Interviewer: The target is a cobW-like cobalamin synthesis protein from Micrococcales.

Target sequence: MALLNGEFSPQFHAPGITACRYEQCRPFHPGRLWQALTELMSSHARERVLRSAGFARLATRPSITALWNQVGRTFSLTALADDQEFSVQDELLAFGQDLAFFGIGLQQSTVSRVLDDAILSDEELQAGPMAWSTFPDPFPEWNTVDR

Starting minibinder sequence: MSRFLFWYVIAIESLVLIAKIGEEEDRESALKAAEKMLKGLKKMAEEADEEDREYAEEMAKEIEEAIKKIKRKR

The predicted pose of the binder on its target:
């Protein structure tokens, strides 16, 4: 098969224009992710995320792969796929994030630091899905248009 | 496969955004990179299966129009 890879590594080279990937198998804590989004979308003259996209998973909604779509200051996280249509148990498959960030002056360490603060800690991960369901979740419910 | 195409389109859209509203020093190189990747997107469309081809062709059309608008504002 001529298909090259399931991984995309941005290969454009322009001064100041950068892309960063974030891959993590742990789900996001929804409250901390909300805070991380505020930080990532803050305006800075030298380092700014203009666009980000990919696939994410919230610990409070562990069976759903969400579509991450950010353009400027507009962000949405919407349901893309439900693991339960393919598996009775979803914790085996993925808790993970596969995101790309595009902008000016981005450093991988900045993106990783901010998002790593939002993924589950070792203790939270070990507590399991029942504990995760109790986290306060500020994100809108999916398949419901927020007015 | 599908995911590669998805990421490729997002990368082009990001370059177009930088070409529109980025710092002056970044706009021209972002535009050139977007044009180069657009040619790659069209090539991928020729090799893709039906579903991916429709997506790639639609996005290529939209991206090409966006690039033309940027160039006409000069």
């Amino acid at each position: 098969m001529a298909l090259l890879n399931g991984e995309f590594s941005p290969q454009f080279h322009a001064p100041g224009i950068t892309a960063c990937r974030y891959e993590q198998c742990r789900p996001f804590h929804p409250g901390r992710l909300w805070q991380a989004l505020t930080e990532l979308m803050s305006s800075h003259a030298r380092e700014r995320v203009l666009r980000s996209a990919g696939f994410a998973r919230l610990a409070t909604r562990p069976s759903i792969t969400a579509l991450w779509n950010q353009v400027g200051r507009t962000f949405s996280l919407t349901a893309l796929a439900d693991d339960q249509e393919f598996s009775v148990q979803d914790e085996l498959l993925a808790f993970g994030q596969d995101l790309a960030f595009f902008g000016i002056g981005l450093q991988q360490s900045t993106v990783s630091r901010v998002l790593d603060d939002a993924i589950l800690s070792d203790e939270e991960l070990q507590a399991g899905p029942m504990a995760w369901s109790t986290f306060p979740d500020p994100f809108p419910e999916w398949n419901t248009v927020d007015r | 496969m599908s995911r590669f195409l998805f990421w490729y389109v997002i990368a082009i859209e990001s370059l177009v955004l930088i070409a529109k509203i980025g710092e002056e020093e970044d706009r021209e190189s972002a535009l050139k990179a977007a044009e180069k990747m657009l040619k790659g997107l069209k090539k991928m469309a020729e090799e893709a299966d039906e579903e991916d081809r429709e997506y790639a062709e639609e996005m290529a059309k939209e991206i090409e129009e966006a690039i033309k608008k940027i160039k006409r504002k000069r």

Designer: All the complexes here are computer models, and every binding outcome is a prediction drawn from them, not a measurement.

Interviewer: What does L15Y do to the binder?

Designer: Predicted affinity falls. Leu15, in the binder's first helix, rests against the target's Phe12, and with tyrosine there the model finds no reliable binding arrangement. The larger, polar-tipped ring may fit poorly in the leucine's space. The starting design remains our template, the best design so far.

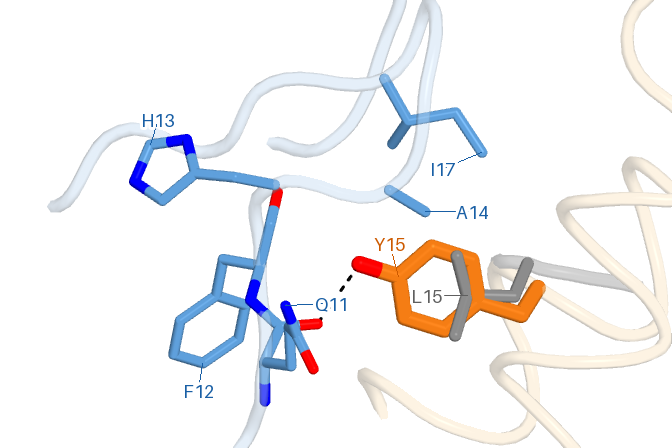
L15Y beside target Phe12, Ala14 and Ile17, with the old side chain in gray, the new one in orange and target residues in blue. Only one of the repeated predictions is pictured each time, with dashes for its possible hydrogen bonds; a bond that most other predictions lack is treated as absent in the text.

Interviewer: What about A33L, in the second helix?

Designer: The predicted effect is negative. The binder's Ala33 only grazes target Phe12, and the leucine mutant cannot be placed on the target with confidence. A light contact need not mean there is room to grow, and leucine may crowd this spot. Alanine stays.

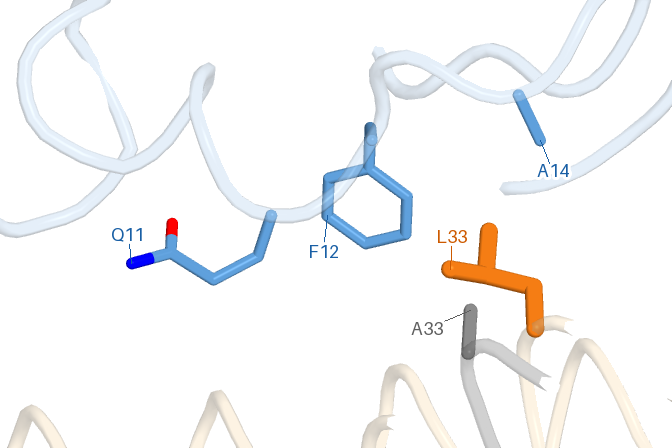
A33L with target Gln11, Phe12 and Ala14.

Interviewer: And E23V, in the binder's loop?

Designer: It is predicted to be damaging. Glu23 has no consistent partner on the target in this template, yet the valine mutant has no dependable pose. The contacts do not explain the loss, and we keep glutamate.

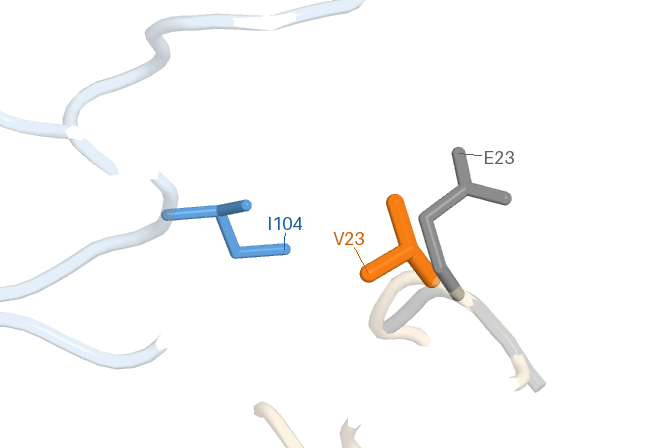
E23V near target Ile104, with the mutant laid onto the template's pose.

Interviewer: How does L15T fare?

Designer: Predicted affinity drops. Where the binder's leucine lay against target Phe12, threonine offers a shorter, partly polar side chain, and the complex becomes uncertain. Since tyrosine also loses, the position seems to prefer a medium-sized, purely hydrophobic residue. The template is unchanged.

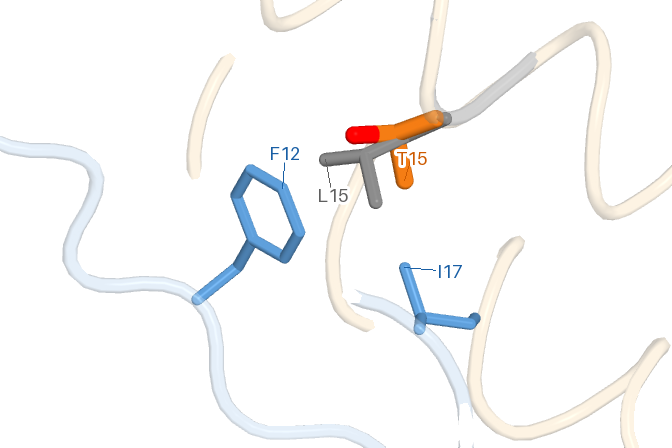
L15T with target Phe12 and Ile17, the mutant superimposed on the template's pose.

Interviewer: What happens with W7L?

Designer: The predicted effect is negative. Trp7, in the binder's first helix, spreads over target Ala53, Gly54, Asp98, Leu99 and Ala100, and the leucine mutant has no well-defined pose. Small residues such as glycine and alanine leave a flat strand surface, which a ring probably covers better than a branched chain. Leucine is not kept.

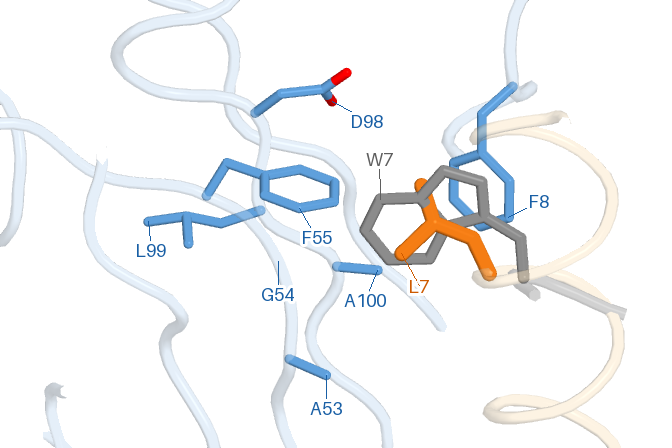
W7L with target Ala53, Gly54, Phe55, Asp98, Leu99 and Ala100.

Interviewer: And W7F at the same position?

Designer: Predicted affinity rises sharply. Phenylalanine keeps tryptophan's contacts with target Gly54, Asp98 and Ala100, gives up Ala53 and Leu99, and reaches Arg21 and Phe55. The binder's neighboring Phe6 also gains contact with target Ala53 and Gly54. My inference is that the smaller ring preserves a flat aromatic face while letting the helix settle more snugly. This mutant becomes the template.

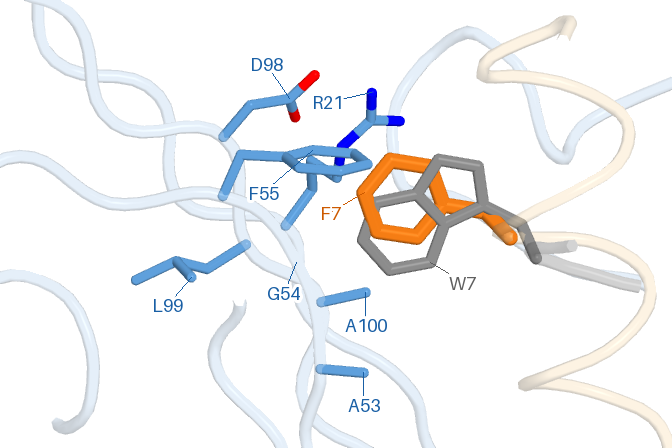
W7F with target Arg21, Ala53, Gly54, Phe55, Asp98 and Ala100.

Interviewer: What does R3Y do?

Designer: It is predicted to be severely damaging. Near the start of the first helix, the binder's Arg3 lies against target Phe55 and forms a salt bridge with Asp98. With tyrosine, the model cannot settle on a complex. A ring could plausibly still touch Phe55, but it has no positive charge to offer the aspartate. Arginine stays.

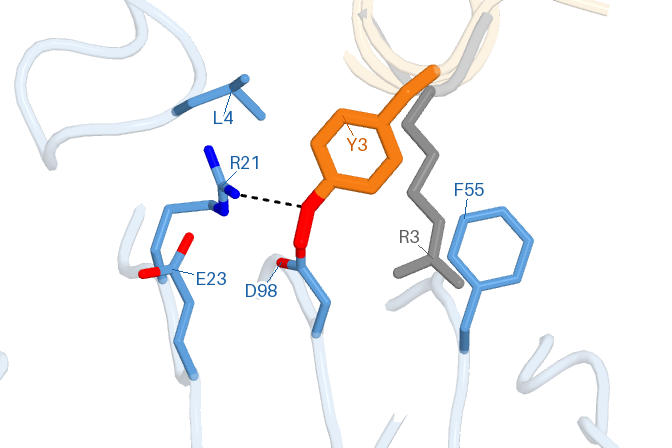
R3Y with target Arg21, Phe55 and Asp98.

Interviewer: How about I18Q?

Designer: The predicted effect is strongly negative. Ile18, late in the binder's first helix, nestles among target Ile17, Leu50 and Ile104. Glutamine still touches Ile17 and makes a hydrogen bond to the backbone of target Pro15, but loses Leu50 and Ile104. The new bond apparently cannot pay for the hydrophobic packing given up, so we retain isoleucine.

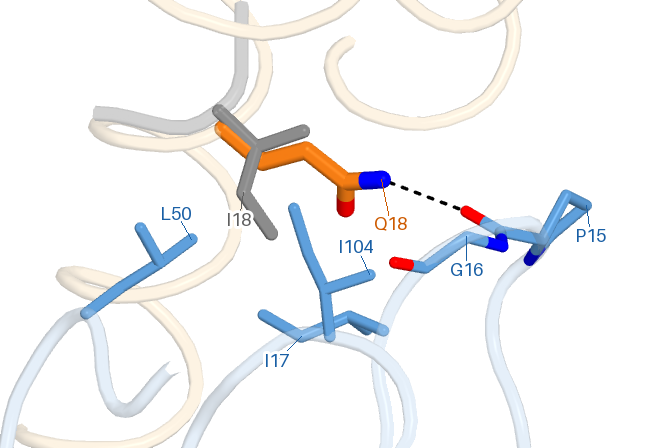
I18Q with target Pro15, Ile17, Leu50 and Ile104.

Interviewer: What comes of L15I?

Designer: Predicted affinity falls. In this template the binder's Leu15 touches target Phe12 and Ile17. Isoleucine keeps Ile17 but trades Phe12 for target Ala14, while the binder's Ser29 picks up target Pro15. The two side chains are equal in size, so shape is the likely issue: isoleucine branches closer to the backbone and may not reach the ring. Leucine stays.

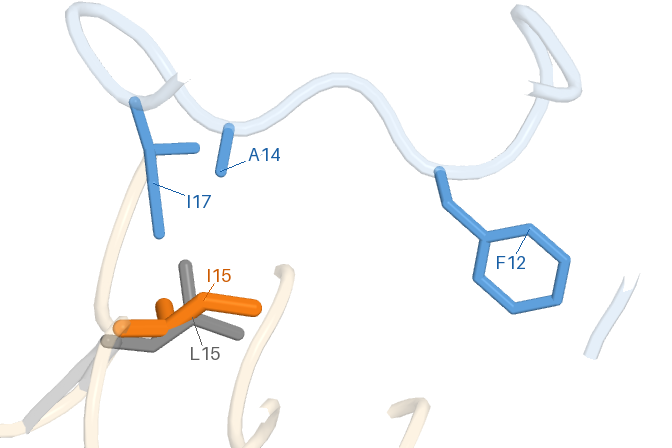
L15I with target Phe12, Ala14 and Ile17.

Interviewer: And F6M?

Designer: Predicted affinity falls steeply. The binder's Phe6 covers target Ala53, Gly54, Phe55 and Leu67, and the methionine mutant yields no trustworthy arrangement. Methionine is hydrophobic too, but its thin, flexible chain probably cannot replace a broad, rigid ring on this surface. The template keeps Phe6.

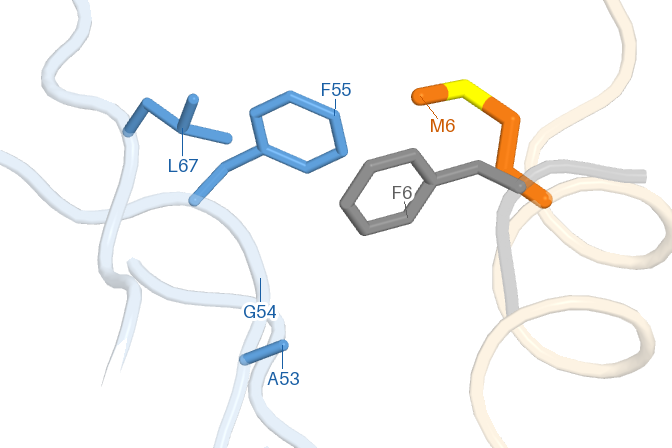
F6M with target Ala53, Gly54, Phe55 and Leu67.

Interviewer: What about F4M?

Designer: It is predicted to be tolerated, with essentially no change. The binder's Phe4 touches target Leu4, and methionine keeps that contact and adds target Phe8. This region near the target's N-terminus seems less particular about shape. With no advantage to carry forward, the template stays as it is.

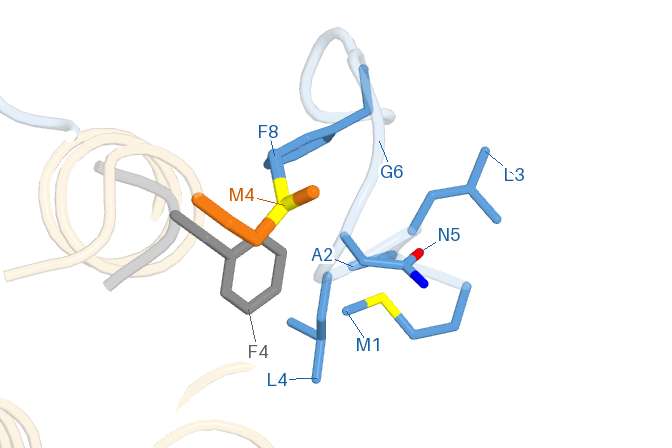
F4M with target Leu4 and Phe8.

Interviewer: How do I10V and S14A fare together?

Designer: The pair is predicted to be advantageous. Both sit mid-way along the binder's first helix and keep their partners: target Arg51, Ala53 and Phe102 for position 10, and Arg51 and Phe102 for position 14. The contacts therefore do not account for the gain. Smaller side chains may ease a tight fit, and alanine favors a helix more than serine does, but neither substitution can be credited alone. Both enter the template.

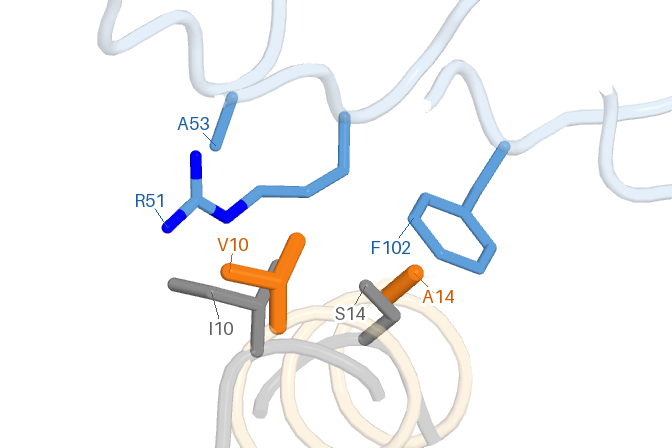
I10V and S14A with target Arg51, Ala53 and Phe102.

Interviewer: What happens when A14S is combined with D26F?

Designer: Predicted affinity holds about level. Serine at binder position 14 touches target Arg51 and Phe102, as alanine did. In the second helix, Asp26 touched only target Ile104, whereas phenylalanine also reaches Gly16 and Ile17. The binder's Ala11 gains target Phe8, and its Leu17 gains Val71. A benefit from the ring could be offset by the return to serine, or both could be neutral. Neither is adopted.

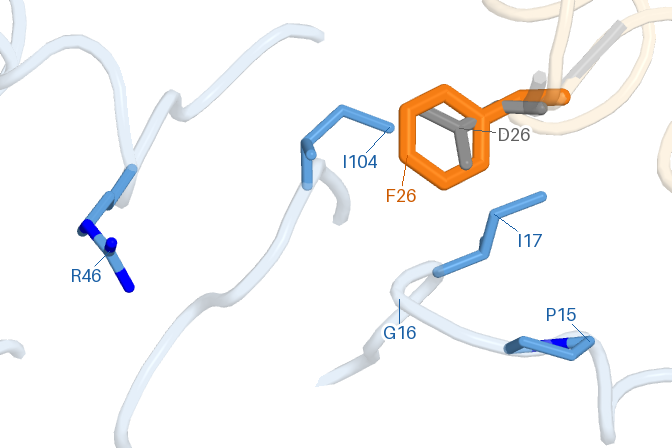
D26F with target Gly16, Ile17 and Ile104.

Interviewer: And L17V?

Designer: The predicted effect is negative. The binder's Leu17 sits against target Leu50, while valine only brushes Leu50 and Val71. The shorter side chain appears unable to span the gap from the first helix to this hydrophobic patch. We keep leucine.

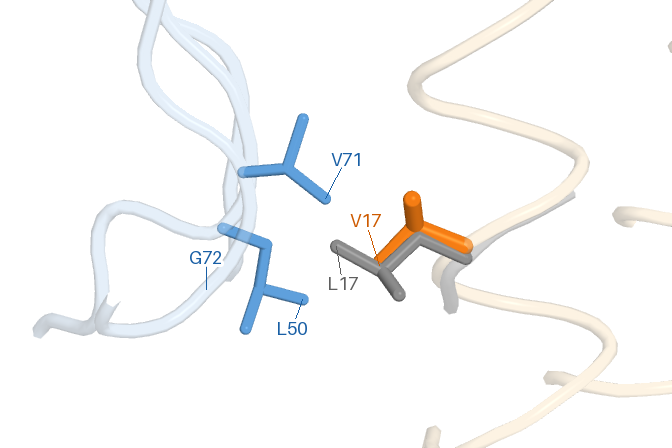
L17V with target Leu50, Val71 and Gly72.

Interviewer: What do A11V and E23D do as a pair?

Designer: Predicted affinity goes down. The binder's Ala11 touches target Phe102, and valine adds Phe8. Loop position 23 has no lasting contact with either acidic residue. Elsewhere, the binder's Ile21 gains target Leu50, but its Phe7 loses target Arg21 and its Ile18 loses Ile104. Valine may nudge the helix out of place, though its effect cannot be separated from the aspartate's. The template takes neither.

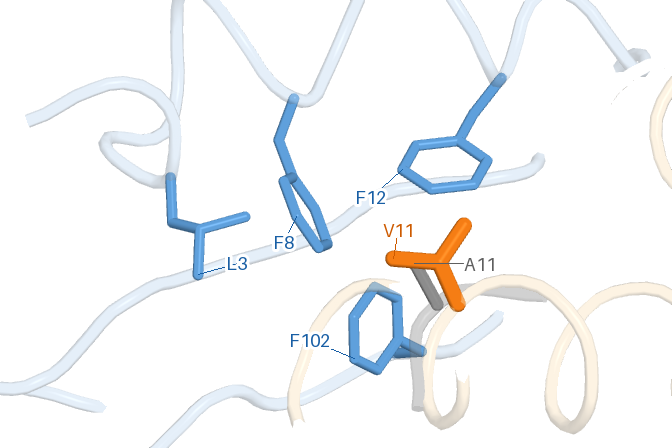
A11V with target Phe8, Phe12 and Phe102.

Interviewer: How does F7H turn out?

Designer: It is predicted to be damaging. Like the binder's Phe7, histidine touches target Arg21, Asp98, Leu99 and Ala100, and it adds a hydrogen bond to Asp98, but it loses Gly54 and Phe55. New contacts from the binder's Phe4, Leu17 and Ile18 do not rescue it. Taken with tryptophan and leucine, this suggests the site favors a nonpolar ring of phenylalanine's size. Phe7 stays.

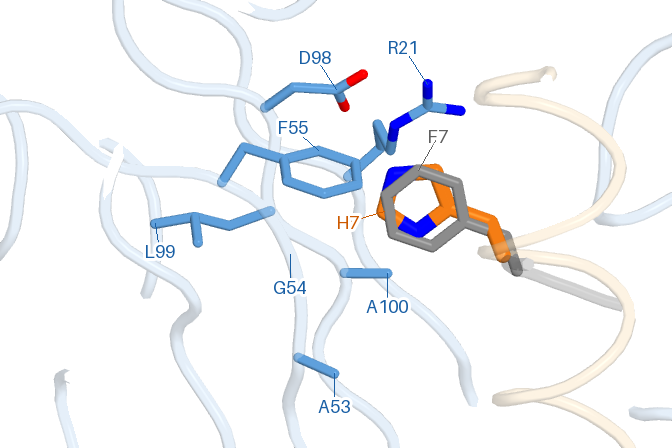
F7H with target Arg21, Gly54, Phe55, Asp98, Leu99 and Ala100.

Interviewer: What about D26Y on its own?

Designer: The predicted effect is positive. The binder's Asp26 touched only target Ile104, while tyrosine extends across Gly16, Ile17 and Ile104, and the binder's Leu17 gains target Val71. A ring plausibly suits this nonpolar patch better than a short, charged side chain. Phenylalanine reached the same residues without an overall gain, but it came with A14S, so we cannot say whether tyrosine's hydroxyl matters. Tyr26 joins the template.

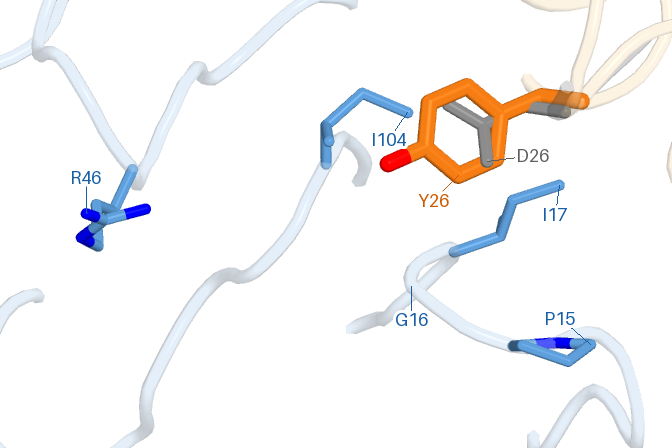
D26Y with target Gly16, Ile17 and Ile104.

Interviewer: And F4L together with F6L?

Designer: Predicted affinity falls. In this template the binder's Phe4 touches target Glu7 and Phe8, and leucine there makes no persistent contact. At position 6, leucine keeps target Phe55 but lets go of Ala53, Gly54 and Leu67. The binder's Phe7 also loses Phe55. The earlier methionine mutants make position 6 the likelier cause, but this pair does not isolate it. Both phenylalanines remain.

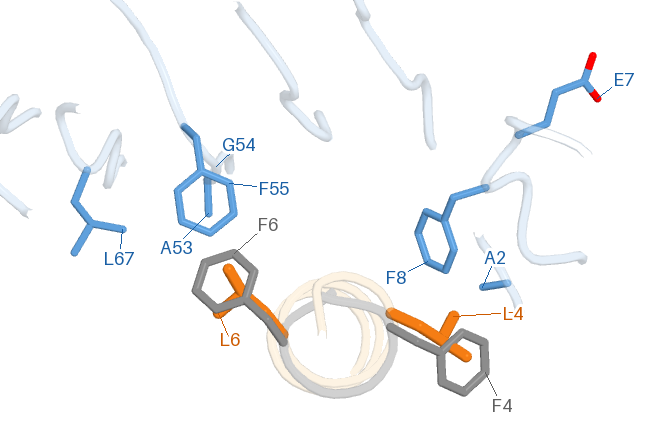
F4L and F6L with target Glu7, Phe8, Ala53, Gly54, Phe55 and Leu67.

Interviewer: What does A11L do?

Designer: The predicted effect is negative. Alanine and leucine at binder position 11 both touch target Phe12 and Phe102, so the contacts alone give no reason. The mutant containing valine here also lost ground, which fits the idea that there is little spare room beside these rings. Alanine stays.

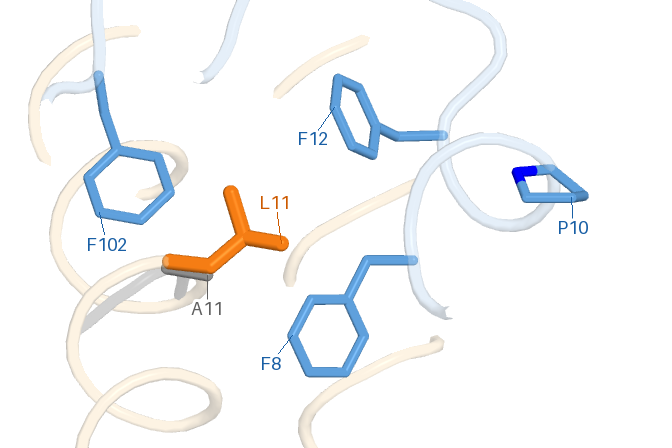
A11L with target Phe8, Phe12 and Phe102.

Interviewer: Which design comes out best overall?

Designer: The template carrying W7F, I10V, S14A and D26Y. Its predicted affinity is far higher than the starting design's, and its interface is modeled with confidence.

Its sequence is: MSRFLFFYVVAIEALVLIAKIGEEEYRESALKAAEKMLKGLKKMAEEADEEDREYAEEMAKEIEEAIKKIKRKR

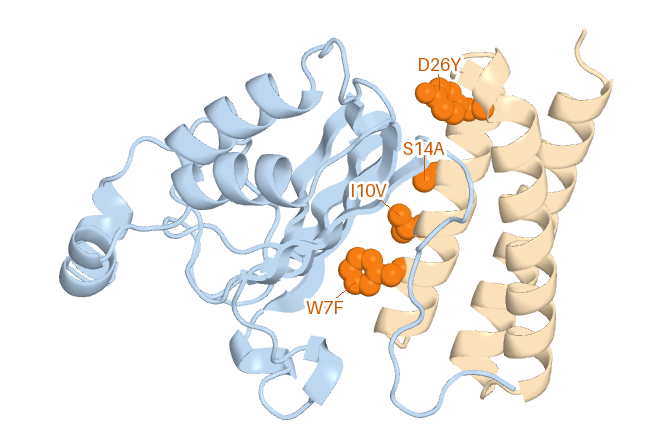
The whole final complex, with the target in pale blue, the binder in pale orange and the side chains that differ from the start as orange spheres.

Interviewer: So what does this target want from a binder?

Designer: The predictions favor a largely hydrophobic helix lying across the target's strands. At one end, they favor phenylalanines at binder positions 6 and 7, over the surface around target Gly54 and Phe55, with Arg3 pairing with target Asp98. In the middle, they favor compact residues facing target Phe102: alanine at 11, and valine at 10 together with alanine at 14. Further along, the binder's Leu15 should reach target Phe12, its Leu17 should reach Leu50 and Val71, and its Ile18 should fill the patch formed by target Ile17, Leu50 and Ile104. Tyrosine at 26 extends that coverage from the second helix.

In the final model, the binder's Glu13 and Glu23 also form salt bridges with target Arg51 and Arg48, respectively, although Glu13 was never varied. Position 4 accepts methionine as well as phenylalanine.

The predictions argue against added bulk at binder positions 11 and 33, replacing the phenylalanines at 6 and 7 with nonaromatic chains, removing the charge at 3 or 23, and putting side chains that branch near the backbone at 15 or 17. They also disfavor trading hydrophobic packing for a hydrogen bond, as with glutamine at 18 and histidine at 7.